The surface covered by this nanobody was a patch of helices and adjoining loops on an actinomycete arabinose operon regulatory protein, where aromatic and charged side chains lay beside exposed backbone. All structures and binding changes described here were computed, not measured.

Target sequence: MTGLAARAAVSPATLHRRFRAQLGTTPLGWLTERRVTLARRLLERGEERLDVVARTSGLGTTANLRTHFRRSTGLTPGEYRRRFTPVP

Starting nanobody: DVQLVESGGGLVQPGGSLRLSCAASGFISSIRLVGWFRQAPGKEREFIGAIHRLFGSTYYAVSEKGRFTISRDNSKNTLYLQMNSLRPEDTAVYYCAAAPAIGAFVDLEPSIYWGQGTLVTVSS

Predicted starting complex, target first:
Amino acid sequence: MTGLAARAAVSPATLHRRFRAQLGTTPLGWLTERRVTLARRLLERGEERLDVVARTSGLGTTANLRTHFRRSTGLTPGEYRRRFTPVP
Amino acid sequence: DVQLVESGGGLVQPGGSLRLSCAASGFISSIRLVGWFRQAPGKEREFIGAIHRLFGSTYYAVSEKGRFTISRDNSKNTLYLQMNSLRPEDTAVYYCAAAPAIGAFVDLEPSIYWGQGTLVTVSS
Repeated sequence: MTGLAARAAVSPATLHRRFRAQLGTTPLGWLTERRVTLARRLLERGEERLDVVARTSGLGTTANLRTHFRRSTGLTPGEYRRRFTPVP
Repeated sequence: DVQLVESGGGLVQPGGSLRLSCAASGFISSIRLVGWFRQAPGKEREFIGAIHRLFGSTYYAVSEKGRFTISRDNSKNTLYLQMNSLRPEDTAVYYCAAAPAIGAFVDLEPSIYWGQGTLVTVSS
């Protein structure tokens, strides 16, 4: 976040304000939701290993995957896999 | 003050197709999903699918067998439900809905905003 703001010659607060106005979230929140979206797709495509899902989606550990996935979706990764079909 | 207005319902023959529209406005930042439900007479509302407002990725119920497709127009203010190969059991009131997260939809939480619904009747 700070590095992006410095490159654009704007404060972190200004960059956060622009993200909220345009995207309805913070830059970190946006990145986290994007990573959860990637994790969601891996689960839908049948990846059974949560450590692989976490690493491939950029969430790192299975603990981070479970925390962020639940926070963003309201479901655990297992619940999500059981409830949803794969889509493009 | 999220507002959702469905349209496009009507009578269609079995095997036919229909596209529903939902005009959506008034989204607040916490609302991340917009999607579709249906309710047949005497049954509970059934989740069909949703689209993520930021990323455009779609969610479909496990029971969906690929006959329904969710999309949106370029302005992202209109949500569509394309329904193909319609059967009499698809007869229902179809609702547009909005929620903070997909868990709210699958658990039917009170945080869901609902449209008024549009009736689809599949009958010969």

At the outset, the binder's CDR2 loop lay across target L23, W30, E33, R34, R40 and Y80, while CDR3 ran along target T73, L75, R83 and F84. The framework also reached target F84, and CDR1 met target G24 and E33. Each variant was compared with the best design so far, called the parent sequence.

Swapping in T58Y left predicted binding about the same. This CDR2 position hydrogen-bonded to target R40 through its backbone, which tyrosine could supply just as threonine had. Binder V62 picked up a contact with target T85, but the replacement was not kept.

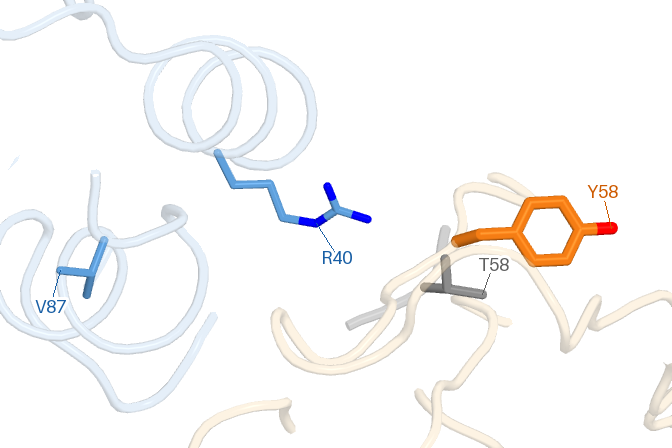
T58Y near target R40 and V87, with the old side chain gray, the new one orange and target residues blue. Dashes in these pictures mark polar contacts in a single prediction; a bond that most other predictions lack is treated as absent in the text.

Under D107E, modelled affinity held steady. The CDR3 aspartate had only grazed target R83, and the longer glutamate reached it to form a salt bridge. That pairing may have done little more than repay the cost of shedding water. The parent sequence was unchanged.

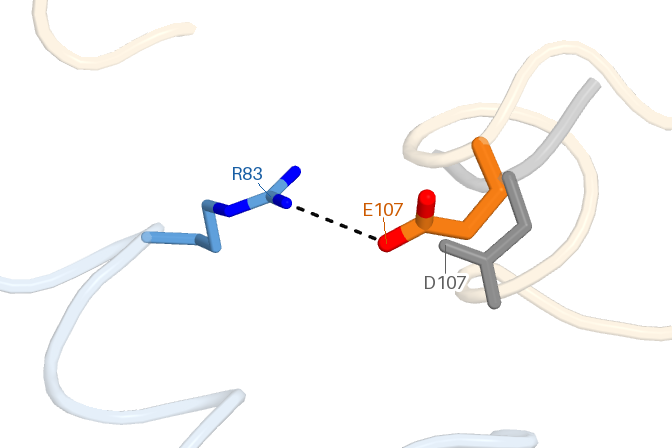
D107E beside target R83.

For I102L, the model expected binding to fall. In CDR3, isoleucine had rested against target T73 and F84 and shared a backbone hydrogen bond with T73. The leucine variant could not be placed reliably, so a preference for isoleucine's branching was only an inference. Isoleucine stayed.

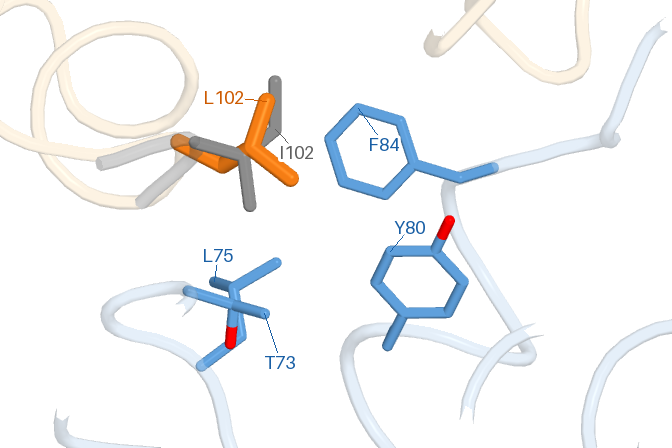
I102L with target T73, L75, Y80 and F84.

The predicted change in binding for D107R was an increase. Where aspartate had brushed target R83, arginine hydrogen-bonded to the backbone of target G74, although binder V106 lost its backbone bond to R83. A long hydrogen-bond donor seemed to suit this target loop better than either acid. D107R entered the parent sequence.

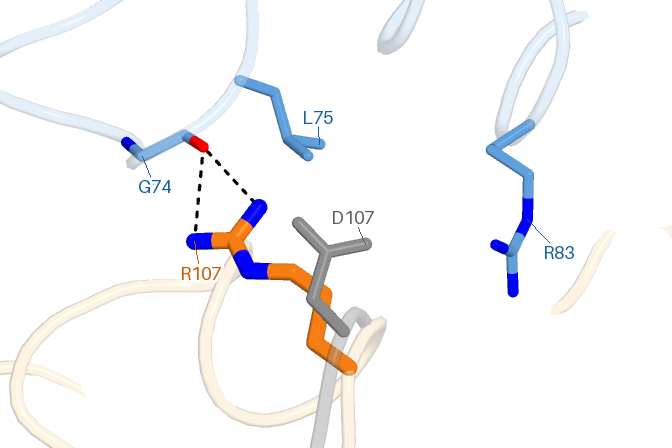
D107R with target G74, L75 and R83.

Introducing S29R made the nanobody a stronger predicted binder. The CDR1 serine had touched target G24, whereas arginine sat near the like charge of target R20. Binder R32 lost its hydrogen bond to target G24 and its packing and salt bridge with E33, while binder L54 gained contacts with target G24 and T25. The new packing may have compensated, but the contacts did not clearly explain the gain. S29R was carried forward.

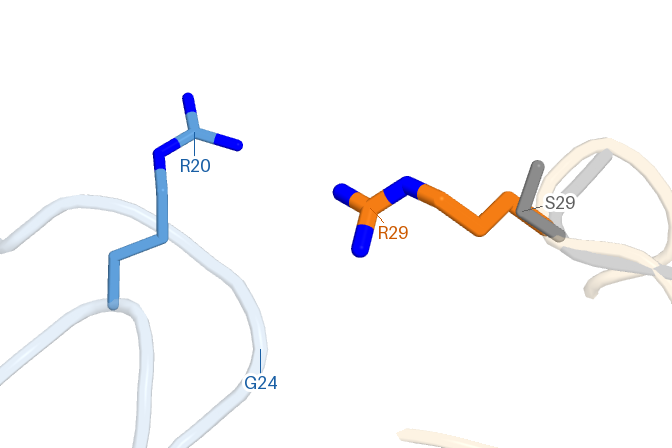
S29R near target R20 and G24, with the old binder laid onto the new pose.

Under A101N, computed affinity went up. Both alanine and asparagine lay against target T73 from CDR3, and no new hydrogen bond appeared. The small amide perhaps fitted this polar edge more closely, though the contacts left the cause open. A101N joined the parent sequence.

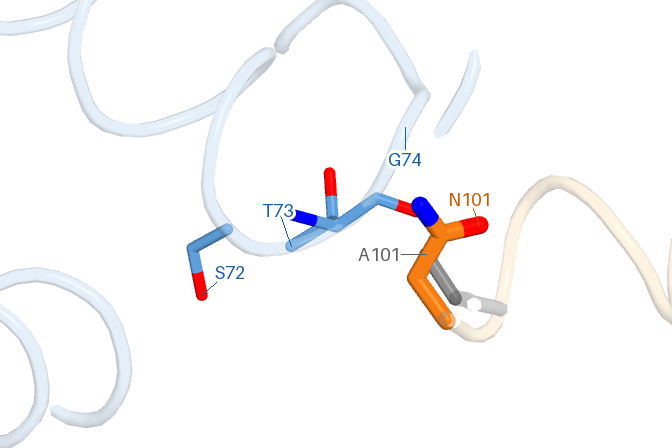
A101N beside target S72, T73 and G74.

For I102M, binding was expected to weaken. Methionine kept the backbone bond to target T73 and the contact with F84, but its packing moved from T73 to L75. Binder S57 also lost its hydrogen bond to target R40. Together with the leucine result, this suggested that shape mattered beyond hydrophobicity, and the beta-branched isoleucine was retained.

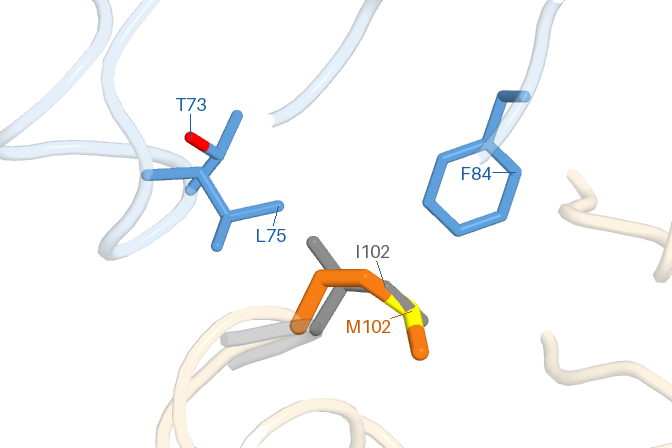
I102M among target T73, L75 and F84.

The computed effect of Y59G was a large decrease in binding. The CDR2 tyrosine had leaned on target R40 and Y80, offering a broad ring to an arginine and another aromatic. Glycine had no such surface and may also have loosened the backbone, but no dependable pose emerged to check this. The variant was dropped.

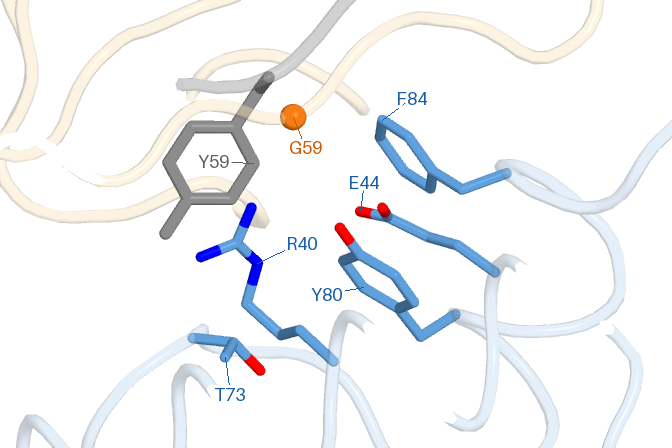
Y59G with target R40, E44, T73, Y80 and F84.

Swapping in G103N left a far weaker predicted binder. This CDR3 position kept its backbone bond to target T73, and the new side chain touched target G74 and L75. However, neighbouring binder I102 lost its own backbone bond to T73. Binder V62 left target F84 and P86 for a backbone bond with R83, and binder Y60 engaged target T85 and V87. Making room for a side chain apparently shifted the interface, so glycine stayed.

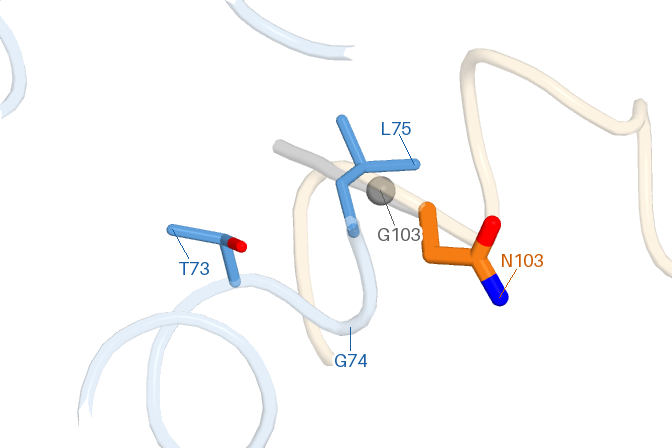
G103N against target T73, G74 and L75.

Under S57K, predicted affinity dropped sharply. The small CDR2 serine had hydrogen-bonded to target R40. Lysine would plausibly bring both bulk and positive charge toward that arginine, although the variant's placement was too uncertain to show it. The replacement was discarded.

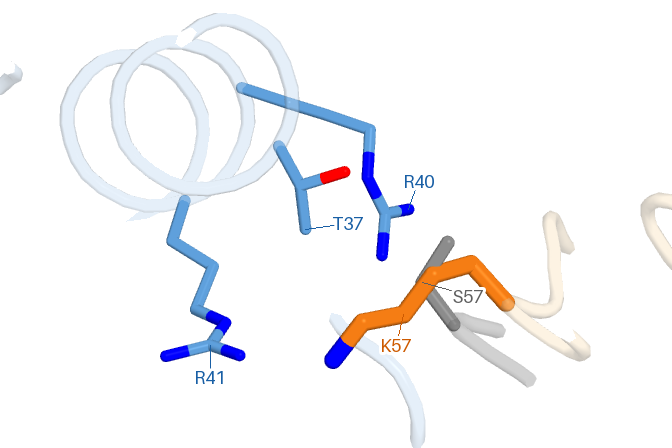
S57K near target T37, R40 and R41.

For G103Q, the model expected binding to decline. Like asparagine, glutamine preserved the backbone bond to target T73 and added packing against G74 and L75. Binder Y60 again gained contacts, here with target T85, V87 and P88, while binder V62 lost target F84 and P86 and binder R107 lost its bond to target G74. The penalty was smaller than with asparagine, possibly because binder I102 kept its backbone bond. Glycine remained.

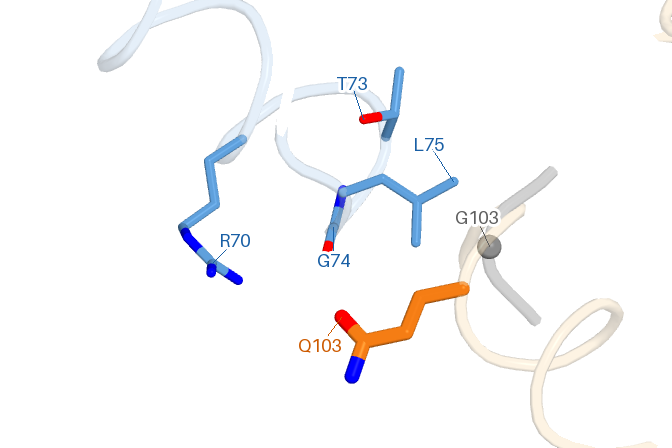
G103Q with target R70, T73, G74 and L75.

The modelled change for T58I was a decrease in binding. The backbone hydrogen bond to target R40 survived, and no other contact changed. Since the larger tyrosine had been tolerated in an earlier parent sequence, neither size nor contacts explained the loss. Threonine was kept.

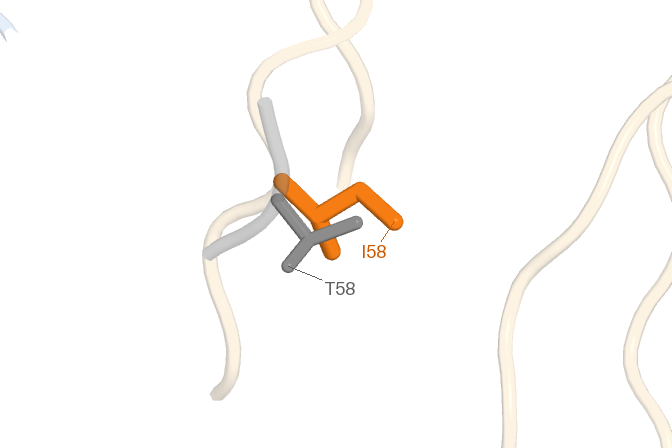
T58I, with no target residue close enough to be drawn.

Introducing Y59D made the nanobody a much weaker binder in the prediction. Aspartate formed salt bridges with target R40 and R41 and a hydrogen bond to Y80, but sat near the negative charge of target E44. The ring's packing was gone, and binder S57 and T58 both lost their bonds to target R40. Charge pairing seemed a poor substitute for the aromatic surface that glycine had also removed, and tyrosine stayed.

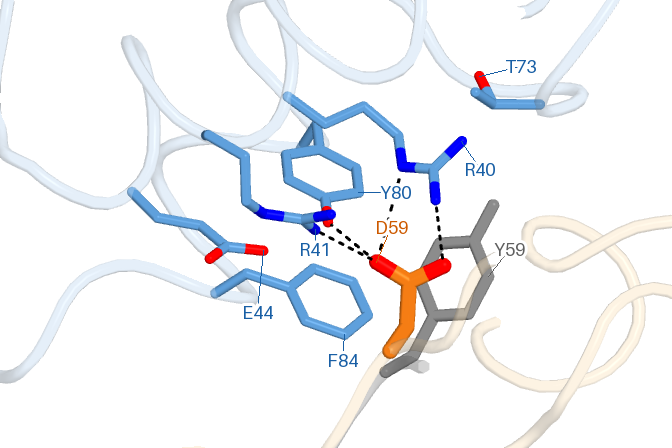
Y59D among target R40, R41, E44 and Y80.

Under N101Q, computed affinity went down. Glutamine kept the contact with target T73, added one with G74 and hydrogen-bonded to the backbone of target R71. These additions did not account for the result, though ordering a longer side chain may have cost more than they returned. Asparagine was retained.

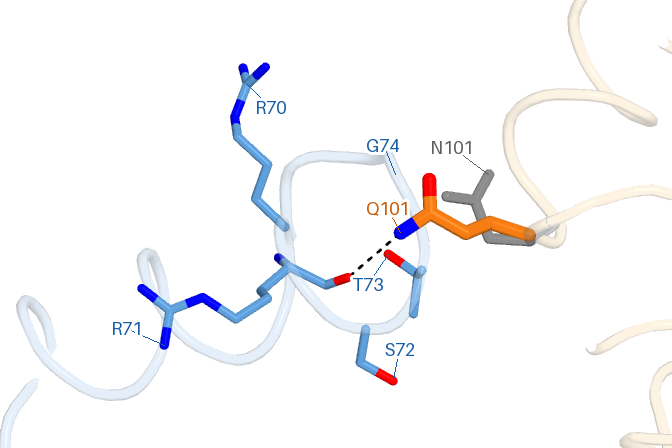
N101Q along target R70 to G74.

For F55Y, binding was expected to hold. The CDR2 ring still lay against target T25, W30 and E33, and its new hydroxyl hydrogen-bonded to T25. Binder S57 meanwhile lost its bond to target R40, so the two changes may have cancelled. The parent sequence kept phenylalanine.

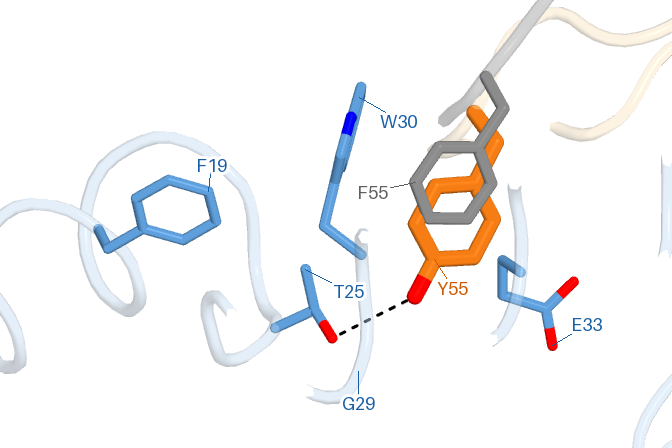
F55Y with target F19, T25, W30 and E33.

The predicted result of S57Y was a steep decrease in binding. Tyrosine gave up serine's hydrogen bond to target R40 and settled against target R34 and T37. Because F55Y had lost the same bond without a net penalty, bulk probably contributed here, as it may have with lysine. Serine stayed.

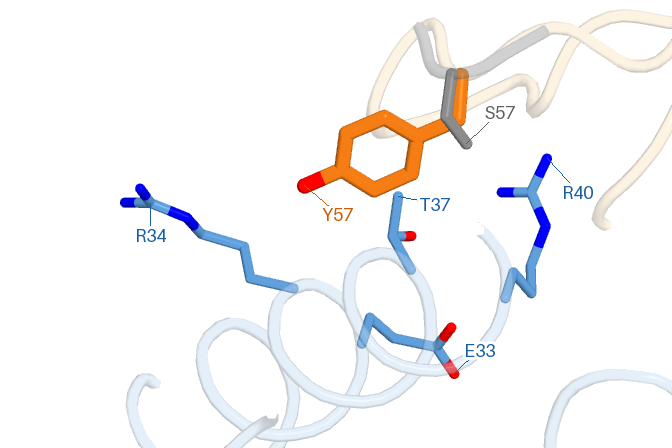
S57Y beside target E33, R34, T37 and R40.

The best design overall was S29R/A101N/D107R. It was predicted to bind far better than the starting nanobody, and its interface was modelled with confidence.

Final nanobody: DVQLVESGGGLVQPGGSLRLSCAASGFIRSIRLVGWFRQAPGKEREFIGAIHRLFGSTYYAVSEKGRFTISRDNSKNTLYLQMNSLRPEDTAVYYCAAAPNIGAFVRLEPSIYWGQGTLVTVSS

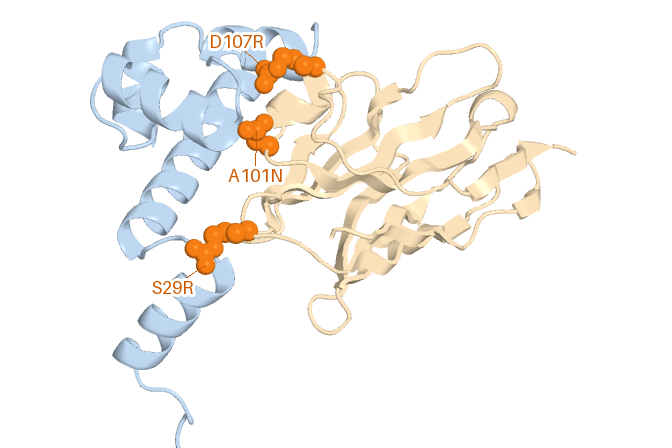
The whole final complex, with the target pale blue, the binder pale orange and the side chains that differ from the start as orange spheres.

The predictions favored a binder that held two neighbouring parts of this target. In CDR2, that meant a small serine at 57 and the backbone of 58 bonding to target R40, with tyrosine at 59 covering target R40 and Y80. Either phenylalanine or tyrosine served at 55, against target W30. In CDR3, it meant isoleucine at 102 and glycine at 103, both paired with the backbone of target T73, flanked by asparagine at 101 and an arginine at 107 that reached target G74. Binder F47, V62, I102 and V106 surrounded target F84 with nonpolar surface, though of these only 102 was varied. Arginine was also favored at binder position 29, for unclear reasons.

On the binder, the predictions argued against large residues at 57, isoleucine at 58, removing the ring at 59, lengthening the amide at 101, leucine or methionine at 102, and amide side chains at 103. Added salt bridges or hydrogen bonds did not reliably improve predicted binding, particularly when they displaced existing contacts around target R40, T73 or F84.